# Edits to a minibinder against a histidine phosphatase family protein

The target was a histidine phosphatase family protein.

Target sequence: MTHIALIRHGSTAWNKEKRSQGQTDNPLDQEGREQEALLAVRLAEESWDAIYASDLERASETARIIGERLHIQEIHLDPRLREMSGGQVEGTTEEERIAKWGADWSSLDLGKELPEAGAARGIAVLEDIIRQHPDGRVIVVSHGAVLRNTLRTLVPELDIRVKLGNTSITRMIHQDQVWQCELYNCSTHLAQGKGSL

Starting binder: MKVSDFLKNNTPEEQKEIVFKLLEKKGFKDLEVLYKSSYANGNDPSLTYILKSNQGYLAFVFETDEDGKDQPYHKKITEEEAQAVIAFQ

Predicted starting complex, target first:
């Protein structure tokens, strides 16, 4: 039985601007670093065997902050955990997209990665992890859209109506060839970051 | 039209017929479904087809985008891209 904590990275300036990031390599902002410290305290309440992360800075820095707190030195960077590629919409707000391509911009082929392609690479990583850690507890730091596409495919009955928040924890179990989600999109560490539940 | 309403109000065969008519208006002919996924539950409903056509392989995607808008799109894809989706799922 493998336990996986799926983590969405912390806040970035483009999150606050509602600007599409995709695979553009933006750093955490100051709030994002503070969020990761709270997340790391929460994760330290349990034992963990390994950390995997997207190689994009916002995810790899989240993983490093967690690893320092947990005393886990080796972080496995994997580009298959990158956010969905947005193609030409990366770096734009909705207002800018409408101004450039019109109100129907989302019907254009602007180079966006197919949802199934993102799910395929996300699942491939998780399958490698369960093979490498058949009885392990593993932290995986990635991004909102790729994680939702992955979760929707692995656990189609899961209610994913609320988008993954910055530093949210989603708990997955793989046992007997079945994926289960025990916890979706939990960020209680942010609301009670001074030790309260 | 919301993708959730499209999936709820149409049978799978009706969904296919509507999608084929949309793609035929765009000039695609001899359409054949190679792969379909649809997720009608939760807050992130979606529909994807991988298709073969007279112009090669294409994807049709109908989902809610990151700005909350439901807009279908299509794109030509390579055989390798099509097979990667079909084989992995």

All structures and effects on binding were computed with a model, not measured.

## The Asn43 loop and strand 4

Trial 1, Asn43→Gln in the binder, was predicted to be neutral against the starting design, which served as the reference. The loop asparagine had rested against target Arg161, whereas the longer glutamine lay against target Leu158 and Asp159. The amide changed partners without evident advantage, and Asn43 was retained.

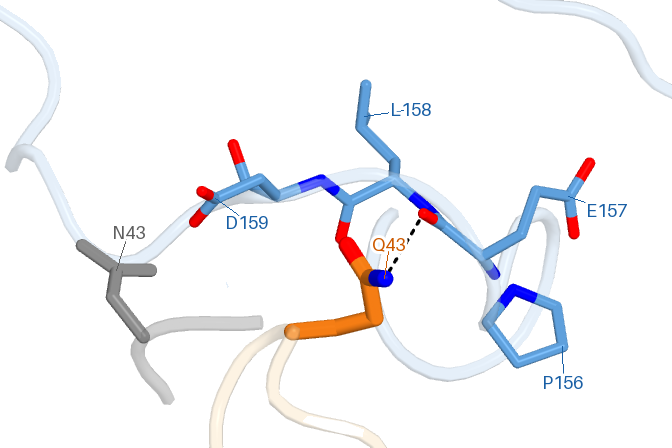
Asn43→Gln near target Leu158 and Asp159, with the old binder overlaid on the new pose, the old side chain gray, the new one orange and target residues blue. Throughout, dashed lines are the polar contacts of just the one model drawn; the text follows the consensus of the predictions, so the two can differ.

In trial 2, Gln71→Ser ranked level with the reference. This strand 4 glutamine had touched target Ser106 and Ser107. Serine reached only Ser106 but hydrogen-bonded to it, and binder Asn43 picked up target Asp159. The gains may have offset the lost packing, and the edit was not kept.

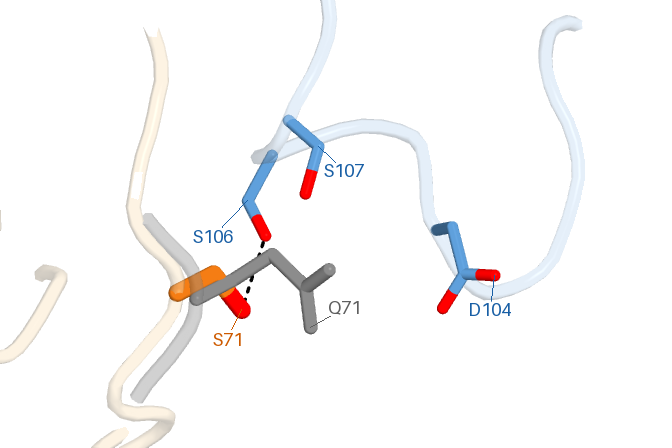
Gln71→Ser with target Asp104, Ser106 and Ser107.

Gln71→Lys, trial 3, also left the ranking unchanged. Lysine traded the target serines for a salt bridge to target Asp104, while binder Tyr39 lost its packing against target Thr153 and Pro156. The new charge pair brought no net predicted benefit, so Gln71 stayed.

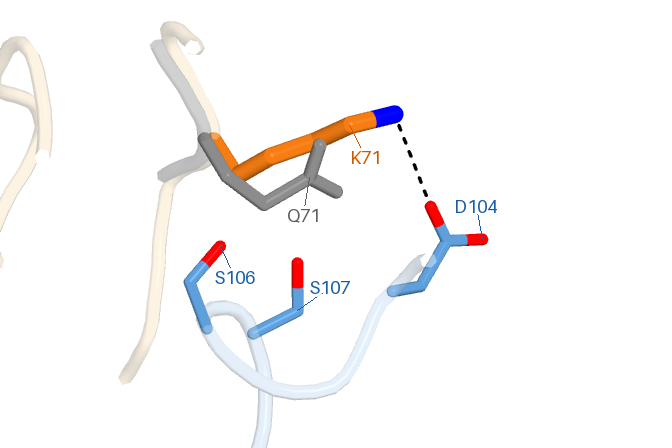
Gln71→Lys with target Asp104, Ser106 and Ser107.

Trial 4, Lys75→Asn, scored below the reference and was dropped. From strand 4, lysine had stretched along target Asp109 and Leu114 and hydrogen-bonded to the backbone of target Lys112. Asparagine may have been too short to do the same, but the variant could not be placed reliably, leaving the cause uncertain.

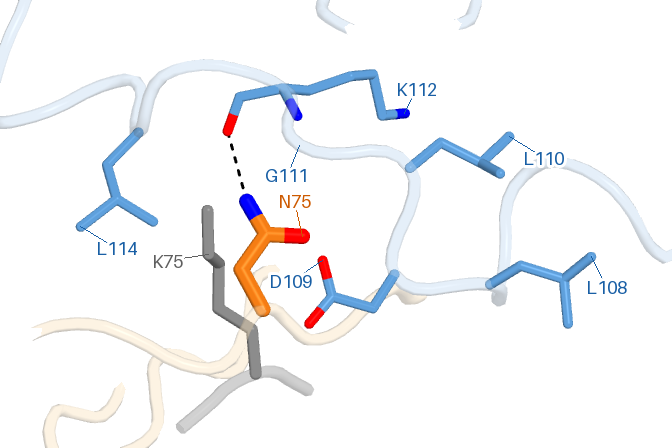
Lys75→Asn beside the target loop containing Asp109, Lys112 and Leu114.

## Strand 1 and the interface margins

Tyr39→Glu, in trial 5, was predicted to be deleterious and was discarded. The strand 1 tyrosine had lain against target Arg152, Thr153 and Pro156, with a hydrogen bond to Thr153. No dependable arrangement emerged for glutamate. Although it could in principle pair with arginine, it probably could not replace the ring's broad packing surface.

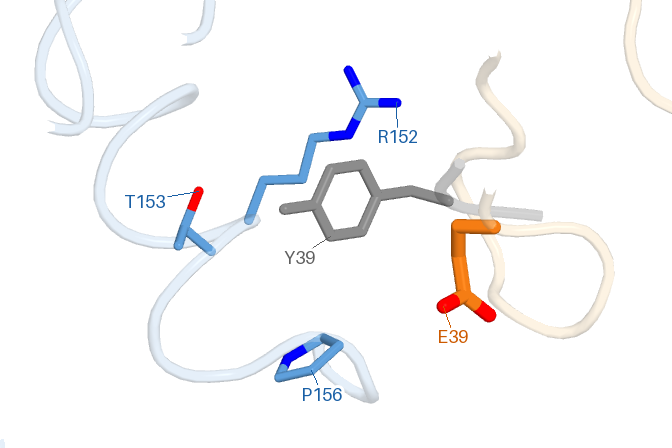
Tyr39→Glu with target Arg152, Thr153 and Pro156.

The calculation favored trial 6, Ser37→Arg, which became the reference. Serine on strand 1 had only grazed target Glu116, and arginine merely brushed target Glu116 and Thr153. Elsewhere, binder Phe88 gained contact with target Ala119. A positive charge near Glu116 may have helped, but no salt bridge appeared and the contacts did not clearly explain the gain.

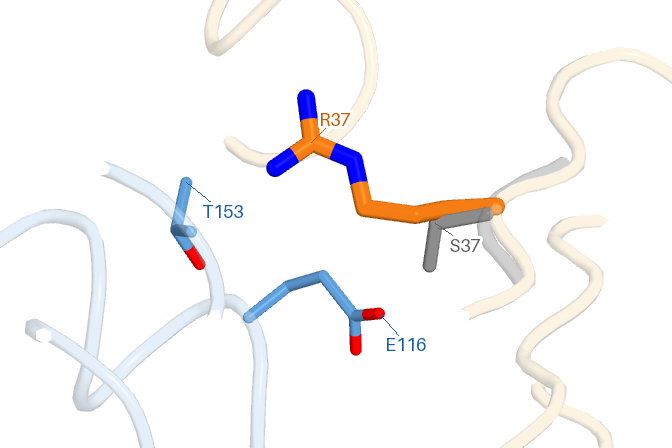
Ser37→Arg with target Glu116 and Thr153.

Trial 7, Lys76→Gln, scored about the same as the new reference and was not adopted. Both side chains at this strand 4 position hardly reached target Asp109, suggesting that the lysine's charge contributed little.

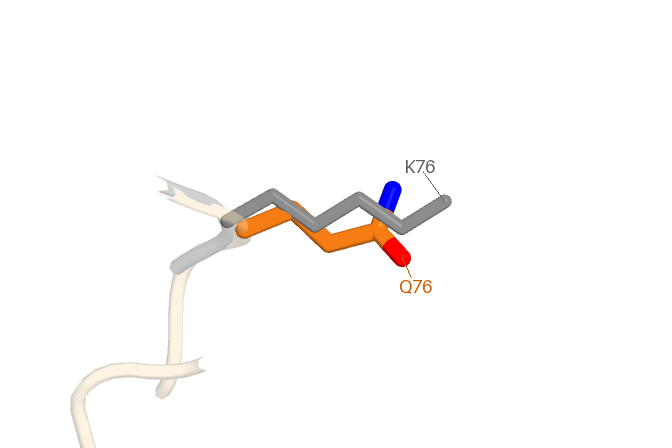
Lys76→Gln, with no target residue near enough to be drawn.

In trial 8, Asn41→Asp was predicted to be neutral. The loop asparagine had skimmed target Glu157, and aspartate made no consistent contact with the target. There was apparently little to lose here, and the reference stood.

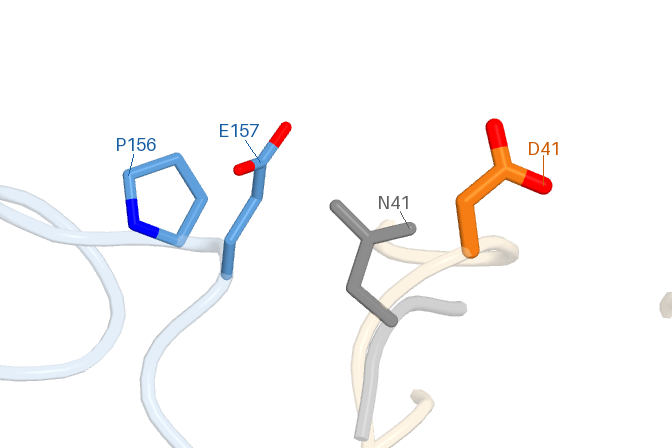
Asn41→Asp with target Pro156 and Glu157.

## The sheet face and the Asp67 loop

Trial 9, Tyr73→Trp, ranked better and was carried forward alongside Arg37. Tyrosine on strand 4 had sat against target Ser107 and Lys112. Tryptophan preserved these contacts and extended to target Leu114. Its larger ring system probably covered more of the nonpolar surface on this target loop.

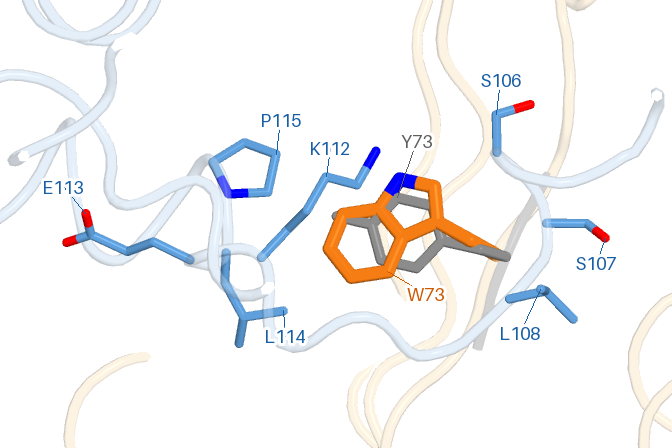
Tyr73→Trp with target residues including Ser107, Lys112 and Leu114.

Asp67→Glu, trial 10, was expected neither to help nor to hurt. The loop aspartate had formed a salt bridge with target Arg97 while pressing against the like-charged target Glu94. Glutamate stayed beside Glu94 and lost the bridge, but binder Glu63 gained one to target Arg152, perhaps in compensation. Asp67 was kept.

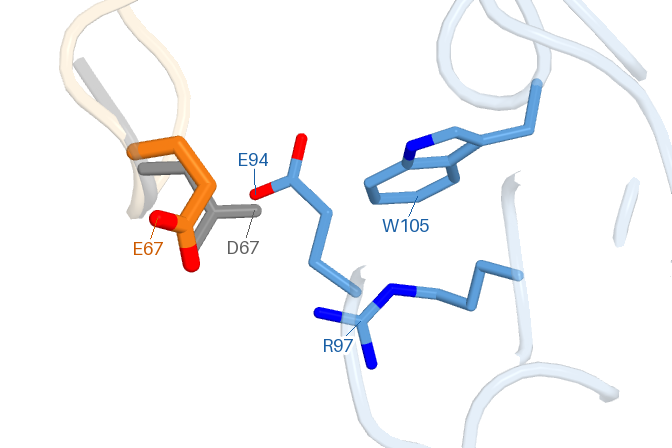
Asp67→Glu with target Glu94, Arg97 and Trp105.

Trial 11, Ile50→Phe, was disfavored by the calculation and set aside. Isoleucine on strand 2 had made only glancing contact with target Leu114. Phenylalanine packed against it, and binder Arg37 gained a salt bridge to target Glu116. These added contacts did not explain the decline, although the ring may have crowded its neighbors.

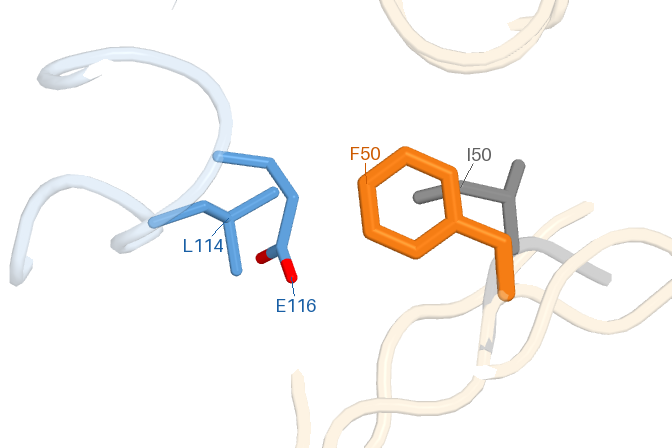
Ile50→Phe with target Leu114 and Glu116.

## Strand 4 beside target Asp109

In trial 12, Lys75→Ser ranked alongside the reference and was not kept. Serine gave up the lysine's packing and its bond to the target Lys112 backbone, but hydrogen-bonded to target Asp109. Binder Lys76 added a backbone hydrogen bond to the same aspartate, while binder Asp67 lost its packing on target Glu94. The new bonds may have made up for the losses.

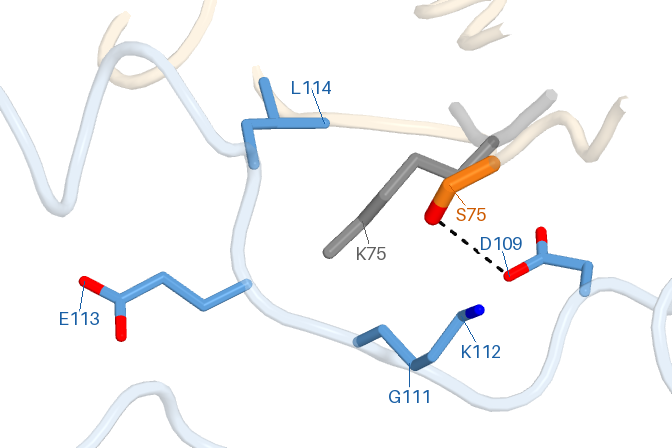
Lys75→Ser with target residues including Asp109, Lys112 and Leu114.

Trial 13, Lys75→Tyr, scored far below the reference and was rejected. The model gave no trustworthy placement to compare with the lysine's contacts along the target loop. A plausible reading was that a bulky, rigid ring could not fit where a flexible chain had lain.

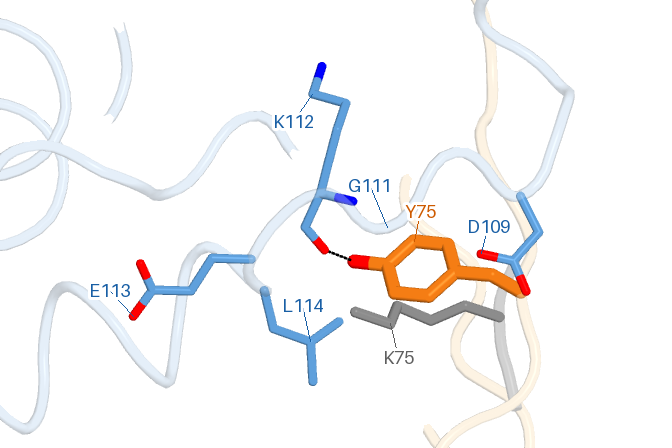
Lys75→Tyr with target residues including Asp109, Gly111 and Leu114.

Lys75→Ala, trial 14, was predicted to be neutral, and lysine stayed. Alanine scarcely touched target Asp109, but binder Lys76 again made a backbone hydrogen bond to it. Binder Asp44 gained packing against target Arg152, while binder Asp67 lost its packing on target Glu94 and its bridge to target Arg97.

Since serine and alanine were both tolerated, the lysine's contacts appeared replaceable, and short reach alone could not account for the asparagine result. Shape may have mattered more, although asparagine had also been tested in an earlier reference.

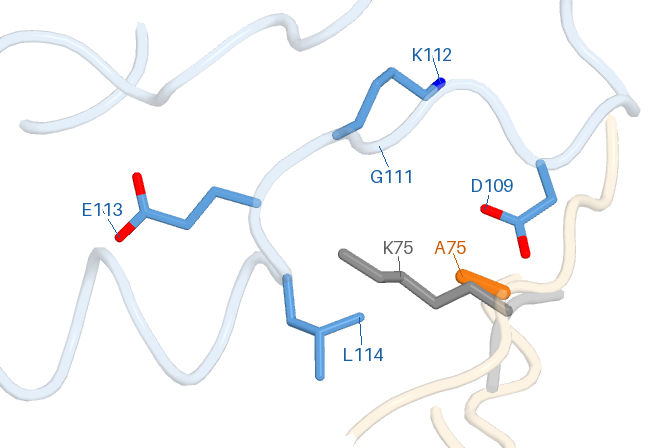
Lys75→Ala with target residues including Asp109, Lys112 and Leu114.

Trial 15, Lys76→Arg, made no appreciable difference to the ranking and was left out. Like lysine, arginine remained at the fringe of target Asp109, though binder Gln71 gained a hydrogen bond to target Asp104. Together with the glutamine variant, this suggested that side chain 76 had little role at the interface.

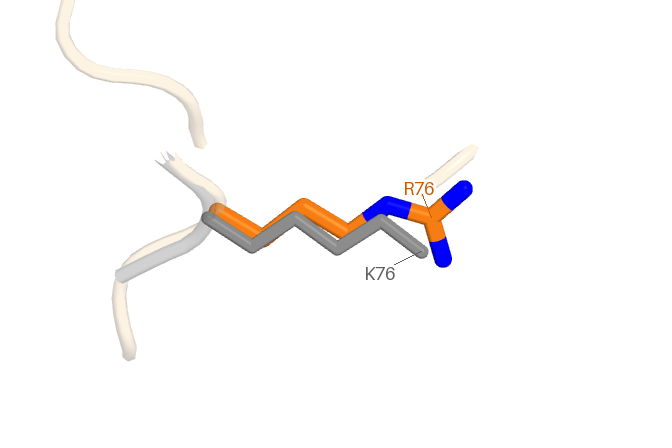
Lys76→Arg, with no target residue close enough to be shown.

## Strand 2 beside target Arg152

In trial 16, Ser46→Leu was predicted to be beneficial and was adopted. Serine had hydrogen-bonded to target Arg152. Leucine instead nestled against target Pro115 and Arg152, and binder Asp44 picked up a backbone hydrogen bond to that arginine. The proline ring and the arginine's hydrocarbon stem both offer nonpolar surface, which probably suited leucine better than a small hydroxyl-bearing side chain.

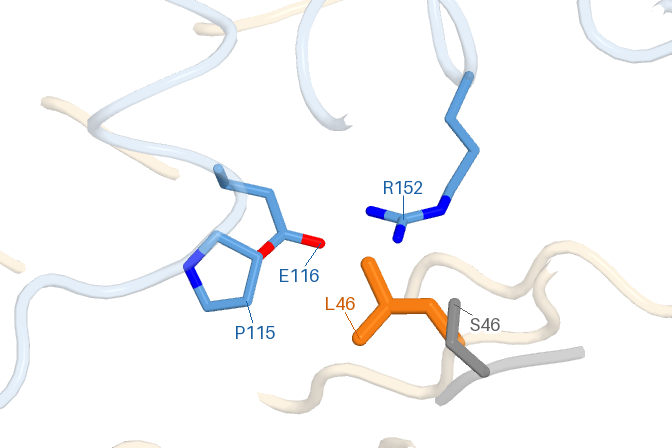
Ser46→Leu with target Pro115, Glu116 and Arg152.

## The whole interface

The best design was Ser37→Arg + Ser46→Leu + Tyr73→Trp. It ranked far better than the start, and its interface was predicted with confidence.

Final binder: MKVSDFLKNNTPEEQKEIVFKLLEKKGFKDLEVLYKRSYANGNDPLLTYILKSNQGYLAFVFETDEDGKDQPWHKKITEEEAQAVIAFQ

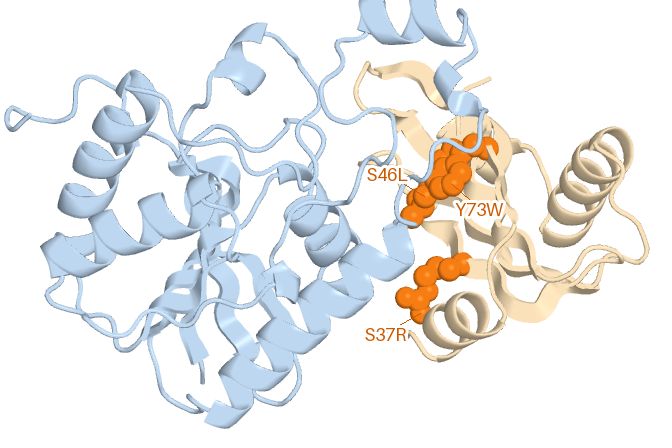
The final complex, with the target pale blue, the binder pale orange and the side chains that differ from the start as orange spheres.

The predictions favored well-fitted packing around target Leu114, Pro115 and Arg152. On the binder, that meant a large aromatic at 73, leucine at 46, and tyrosine at 39 to combine ring packing with a hydrogen bond to target Thr153. Arginine was preferred to serine at binder position 37, for less clear reasons.

Other modelled contacts came from positions that were never varied. Binder Ala59 and Val61 met target Leu114 and Pro115, and binder Phe88 covered the target helix around Ala120. Binder Thr48 hydrogen-bonded to target Glu116. Charges were matched by binder Asp44 with target Arg148 and Arg152, binder Glu63 with target Lys112, binder Glu66 with target Arg97, and binder Lys69 with target Glu94.

The polar swaps tried at binder positions 41, 43, 67, 71 and 76 were predicted to be neutral, and position 75 accepted flexible lysine or small serine and alanine. The calculation disfavored glutamate at 39, phenylalanine at 50, and asparagine or especially tyrosine at 75. Added bulk near target Leu114 was thus expected to help from position 73 but to hurt from 50 or 75, and an extra contact or salt bridge did not by itself signal a better design.